The target was the putative Se/S carrier protein-like domain-containing protein from Halanaerobiales.

Target sequence: MFEEEYKLIVFDSTHHSLTAEDILKDAGYKIMMVPVLPEISADCGIAIKLEKQVKTTKLLGKLNKKGIELAGLYQVLVEKKEKKIKRLD

Starting binder sequence: NPEDEEIAKWLLQLMPIYALRVVKDPKLLKKVEKGEMSLEEAYDKVAVPYSKEYAVEYLGLSEKEADRIIEDNRPELLKDFKEKAEEALRQ

This is the structural model for those sequences.
Amino acid sequence: MFEEEYKLIVFDSTHHSLTAEDILKDAGYKIMMVPVLPEISADCGIAIKLEKQVKTTKLLGKLNKKGIELAGLYQVLVEKKEKKIKRLD
Amino acid sequence: NPEDEEIAKWLLQLMPIYALRVVKDPKLLKKVEKGEMSLEEAYDKVAVPYSKEYAVEYLGLSEKEADRIIEDNRPELLKDFKEKAEEALRQ
Repeated sequence: MFEEEYKLIVFDSTHHSLTAEDILKDAGYKIMMVPVLPEISADCGIAIKLEKQVKTTKLLGKLNKKGIELAGLYQVLVEKKEKKIKRLD
Repeated sequence: NPEDEEIAKWLLQLMPIYALRVVKDPKLLKKVEKGEMSLEEAYDKVAVPYSKEYAVEYLGLSEKEADRIIEDNRPELLKDFKEKAEEALRQ
């Protein structure tokens, strides 16, 4: 059983992540800005954390409509301080 | 402390977005440009509260632990925040 499960949206720029944060907060999503996990990218960057149950199809549509492209969408499963990461898109 | 160092490293990675929040907020930007708010004051108003939120809500620290780590690492965090804010102001 995993101790924690969540989703990460990764962006190609800090500007895109900040704009995406505004869009998603205005739409009522519960989100948090977090550093991109090193396992996903060696480059420093910012991701948006979502709860595991959030359905992403409509969310991604909202971002795409505003011209914001993702670098990736991931599921993160944490167990005993280990992270298992699965790309969803 | 190795765990504190890792947490500080993660907080440091967040300084660019916190600096960008200042530059993208018209009210804060105007105060900074007019000299009414220093970048150190902007750090205290923006980066410290967001750093605490991240430490408590995402990392699971107590508020006391978060406050301690943020204050212990203030010189490095503030320096990076100011560098990123100055960079963003130059566009």

All structures and effects on binding described here were computed rather than measured, and reflect how a structure prediction model judged each interface.

## Round 1: K24T/Y58L

The binder mutations K24T/Y58L were predicted to be very harmful. In the starting design, K24 on helix 1 lay against target L18, while Y58 on helix 3 hydrogen-bonded to target Y6 and touched M32, V34 and K49. The variant could not be placed reliably, leaving the cause unresolved, and the starting design remained the incumbent.

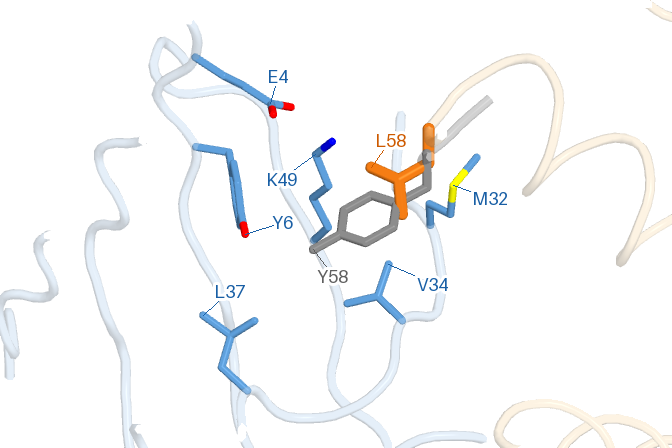
Y58L near target Y6, M32, V34 and K49, with the old side chain gray, the new one orange and target residues blue. Each close-up shows one of several predicted models, with close polar atoms joined by dashes; a bond that most other predictions lack is treated as absent in the text.

## Round 2: E57I

E57I was predicted to be harmful. The glutamate had rested on target M32, but no dependable pose emerged for its replacement. Isoleucine branches close to the backbone and may have suited helix 3 poorly.

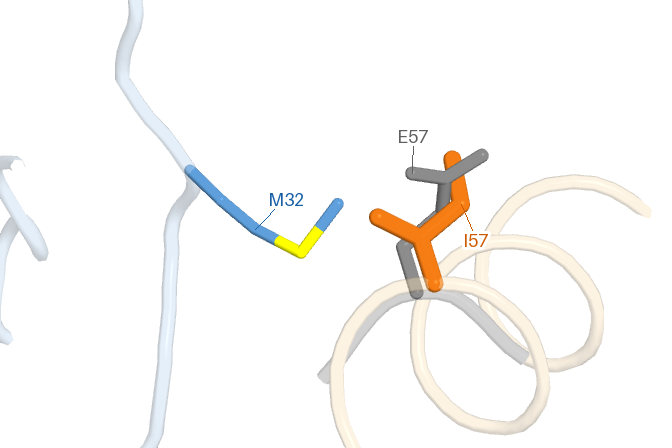
E57I beside target M32.

## Round 3: L20H/E57N

The prediction for L20H/E57N was also harmful. Binder L20 had spanned target T14, H15 and L18, whereas histidine reached only L18, and binder N57 merely grazed target M32 and K49. A new salt bridge between binder K24 and target D22 apparently did not compensate. Either mutation could have been responsible.

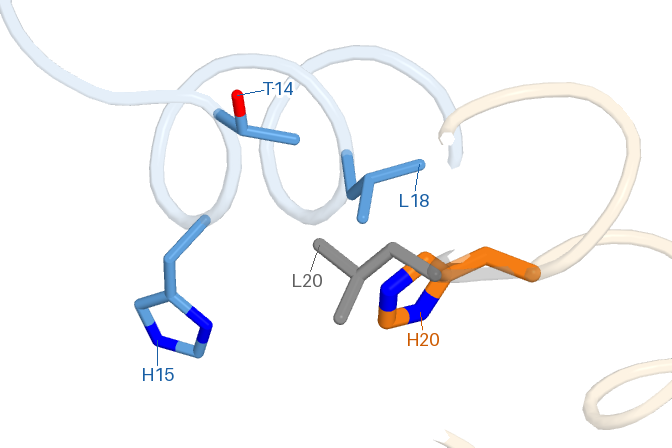
L20H with target T14, H15 and L18.

## Round 4: Y58E

Y58E was predicted to be helpful and gave a new incumbent. Glutamate gave up the tyrosine's contacts with target Y6 and M32, but stayed against V34 and K49 and formed a salt bridge with the lysine. That pairing probably outweighed both the losses and the nearby negative charge of target E4. Binder I17 also exchanged target M33 for S17.

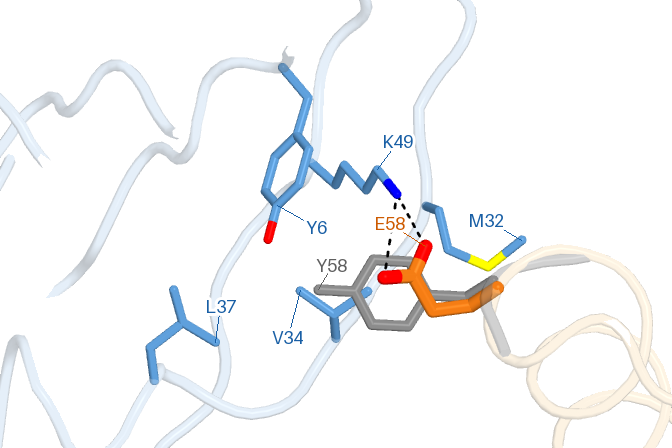
Y58E among target Y6, M32, V34 and K49.

## Round 5: R21H

On this background, R21H was predicted to be harmful. Both side chains touched target L18, but the arginine's salt bridge with target E21 became a hydrogen bond. The shorter, mostly neutral histidine was presumably a poorer partner for that carboxylate, even though binder I17 regained target M33 and binder K24 paired with target D22.

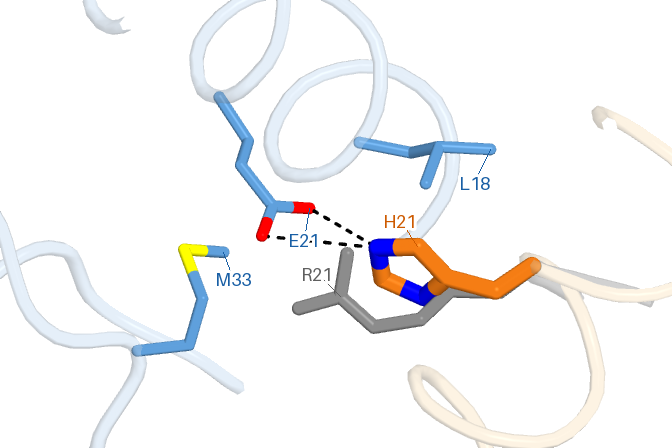
R21H near target L18, E21 and M33.

## Round 6: A88F

A88F, predicted to be helpful, was carried forward alongside Y58E. The alanine on helix 4 had made no consistent contact, whereas phenylalanine reached target T14 and H15, plausibly extending the buried surface. In addition, binder Q13 gained hydrogen bonds to the backbone of target V36 and G45, and binder I17 recovered target M33.

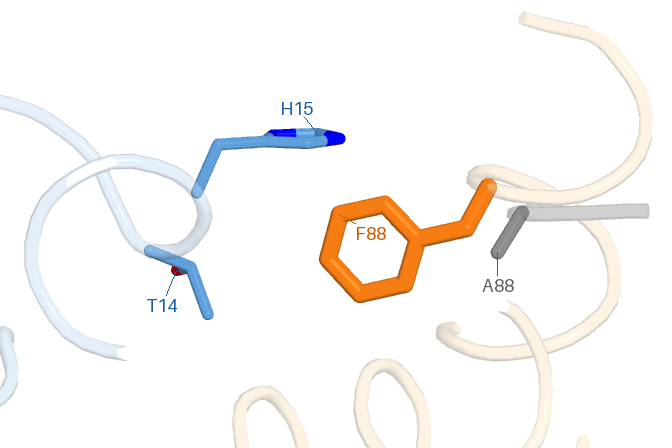
A88F beside target T14 and H15.

## Round 7: I17N

A strongly harmful effect was predicted for I17N. The isoleucine had nestled among target T14, S17, L18, M33 and I46, of which asparagine retained only I46. A small polar amide was probably ill suited to this largely nonpolar patch.

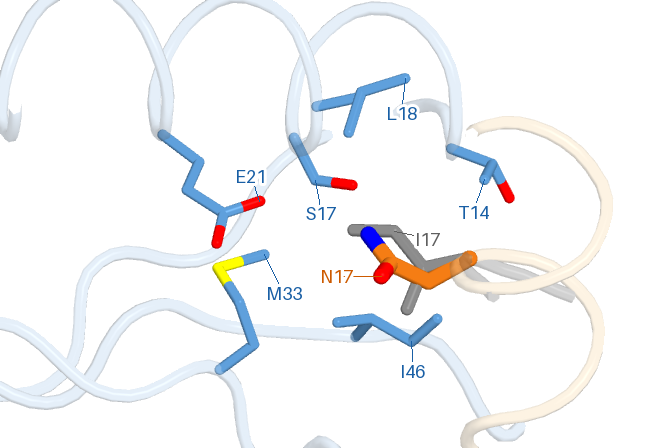
I17N amid target T14, S17, L18, M33 and I46.

## Round 8: L20R/F88L

Together, L20R/F88L were predicted to be very harmful. Binder L20 and F88 had both covered target T14 and H15, with L20 also meeting target L18. The variant had no trustworthy pose, so contacts could not show whether the added charge or the lost ring mattered more.

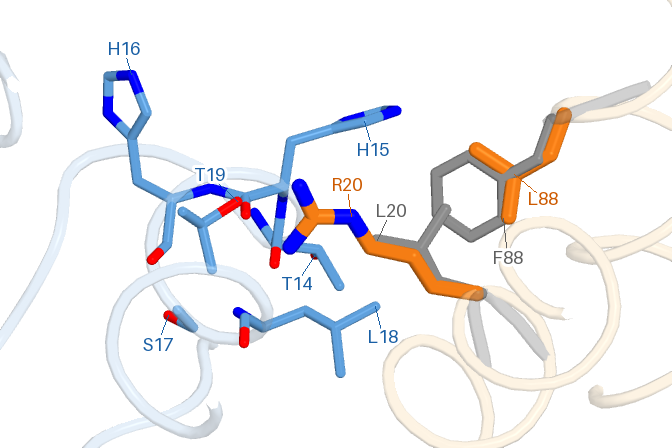
L20R/F88L laid onto the incumbent's pose, near target T14, H15 and L18.

## Round 9: E57L

E57L was predicted to be harmless, but offered no clear gain and was not kept. Leucine leaned on target M32 as glutamate had, and binder Q91 gained a hydrogen bond to target H15. The charge at position 57 therefore seemed dispensable, and the contrast with E57I pointed to side-chain shape or helix preference.

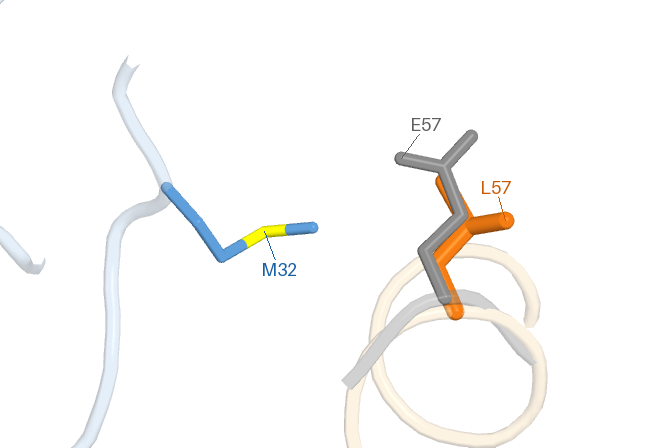
E57L next to target M32.

## Round 10: L14F

For L14F, the predicted effect was severely harmful. Phenylalanine kept the leucine's contacts with target V34 and P35 and added M32, but the binder shifted. Its W10 left target P38, and its Q13 lost target C44 and the hydrogen bond to V36. The ring may have been too bulky for the original arrangement.

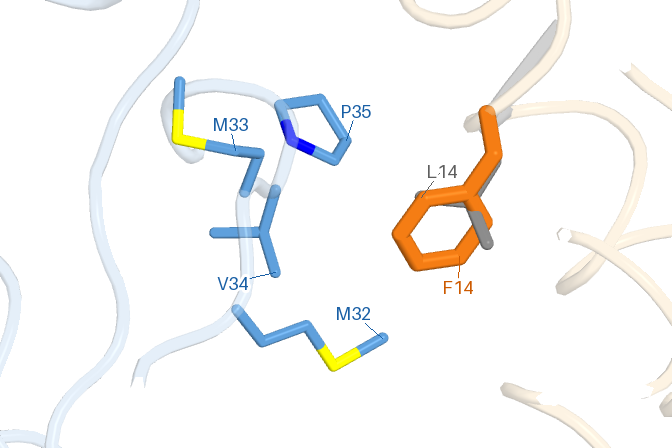
L14F near target M32, V34 and P35, with the old binder laid onto the new pose.

## Round 11: Q13F

Q13F was likewise predicted to be very harmful. Phenylalanine still touched target P35 and C44, but could not reproduce the glutamine's hydrogen bonds to the backbone of target V36 and G45. A large nonpolar ring probably fitted poorly beside those polar groups, despite new contacts from binder Y54 and E58 to target M32.

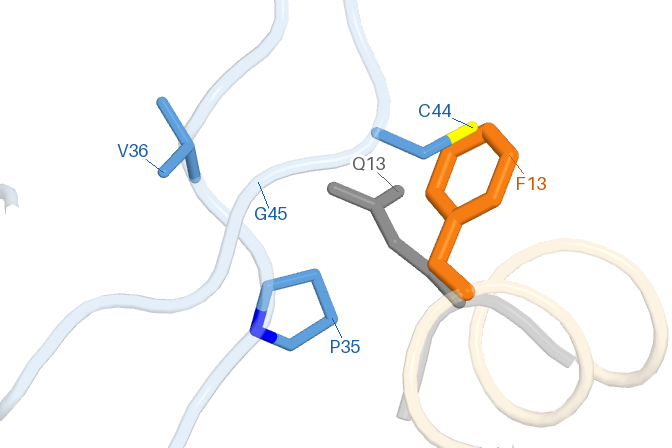
Q13F with target P35, V36, C44 and G45.

## Round 12: L14I/I17M

The pair L14I/I17M was predicted to be highly harmful. In the incumbent, L14 sat on target V34 and P35, and I17 on the patch around target L18, M33 and I46. Both replacements were hydrophobic, suggesting that shape mattered, but the variant's placement was too uncertain to explain the result.

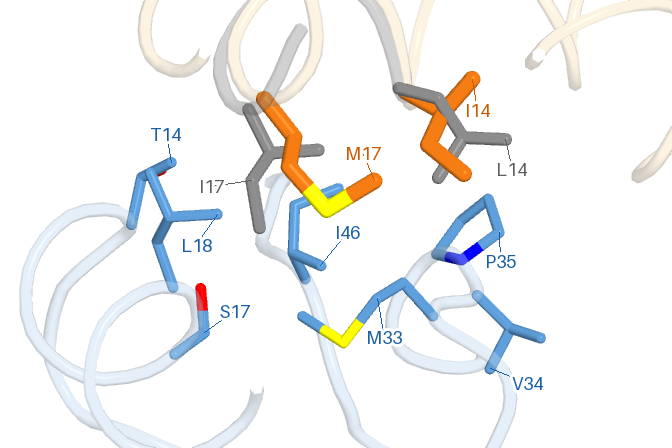
L14I/I17M near target L18, M33, V34, P35 and I46.

## Round 13: W10Q/I17L

W10Q/I17L was predicted to be helpful, and both mutations entered the incumbent. Binder Q10 kept the tryptophan's contact with target P35 but not P38, while binder L17 held target L18, M33 and I46 but released T14 and S17. Binder Q13 also lost its hydrogen bonds to the target backbone. These losses did not explain the improvement, and neither mutation could be credited alone.

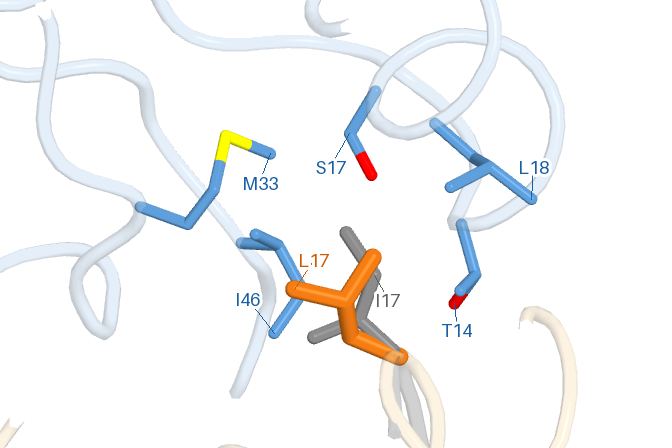
I17L among target T14, S17, L18, M33 and I46.

## Round 14: L17I/L20Y

L17I/L20Y had a very harmful predicted effect. The restored isoleucine touched the same residues as leucine, but tyrosine at position 20 kept only target L18, and binder F88 also lost target T14 and H15. Crowding by the tyrosine was a plausible cause, although it was not tested alone.

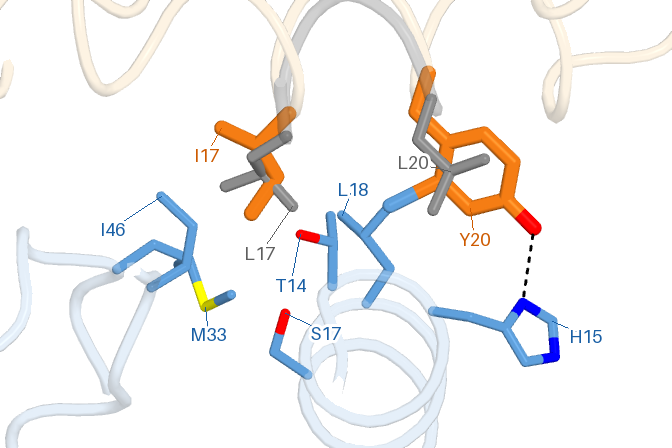
L17I/L20Y with target T14, H15, L18, M33 and I46.

## Round 15: L20V/Y54M

Combining mutations as L20V/Y54M was predicted to be strongly harmful. Valine lost target T14 and H15 and only brushed L18, while methionine kept the tyrosine's contacts with target V34 and P35 but not M32. The binder moved, and its L17 parted from target I46. Reduced packing at either position might have allowed the shift.

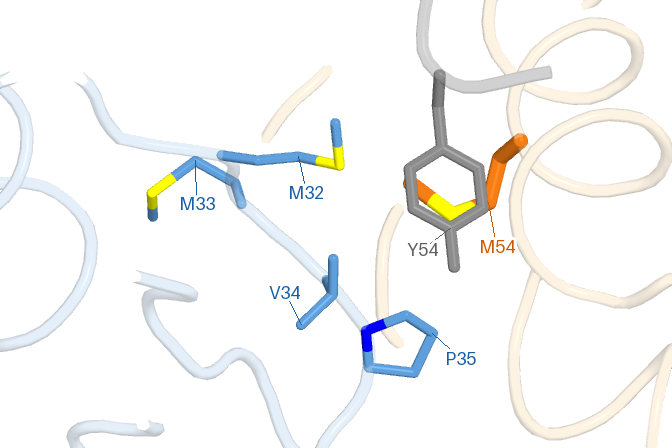
Y54M beside target M32, V34 and P35.

## Round 16: P16L

P16L was predicted to be very harmful. Proline had scarcely reached target T14, whereas leucine settled against it and binder F88 lost that contact. The leucine may have competed with the ring for space, or removing proline may have reshaped helix 1.

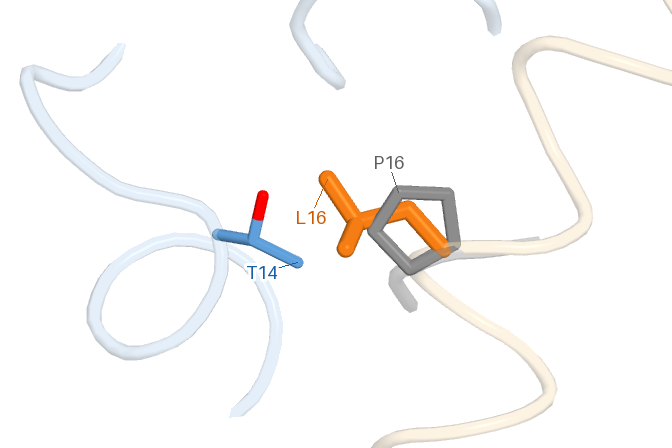
P16L next to target T14.

## Round 17: L20Q

The prediction for L20Q was severely harmful. Glutamine preserved the leucine's contacts with target T14, H15 and L18 and added a hydrogen bond to the H15 backbone, yet binder F88 came away from target T14 and H15. Leucine may thus have served partly as a nonpolar support for that ring.

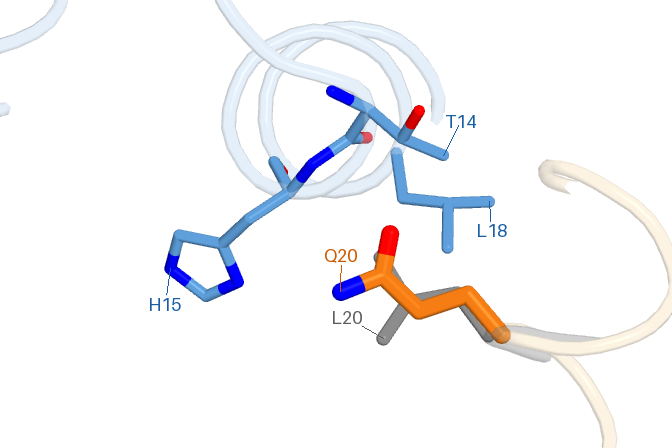
L20Q with target T14, H15 and L18.

## The final design and the target's preferences

The best design was the incumbent from round 13. It carried W10Q/I17L/Y58E/A88F and was predicted to bind far better than the start, with a confidently modelled interface.

Final binder sequence: NPEDEEIAKQLLQLMPLYALRVVKDPKLLKKVEKGEMSLEEAYDKVAVPYSKEYAVEELGLSEKEADRIIEDNRPELLKDFKEKAEEFLRQ

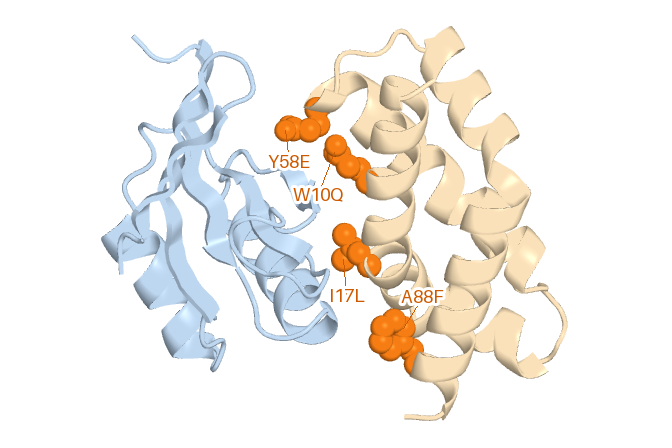
The final complex, with the target pale blue, the binder pale orange and side chains that differ from the start as orange spheres.

The predictions favored a central row of medium-sized aliphatic side chains on binder helix 1: L14 on target V34 and P35, L17 on target L18, M33 and I46, and L20 on target T14, H15 and L18. Aromatic residues flanked this row, with F88 covering target T14 and H15 and Y54 lying on target M32, V34 and P35, although Y54 was never varied alone. Among polar positions, the preferred choices were R21 opposite target E21, E58 opposite target K49, and Q13 beside target P35 and C44. Position 57 accepted glutamate or leucine.

The predictions disfavored polar amides at binder positions 17 and 20, phenylalanine at 13 or 14, leucine in place of P16, histidine at 21 and isoleucine at 57. An added contact was a poor guide by itself, since several mutations that gained one disturbed their neighbors and were predicted to weaken binding.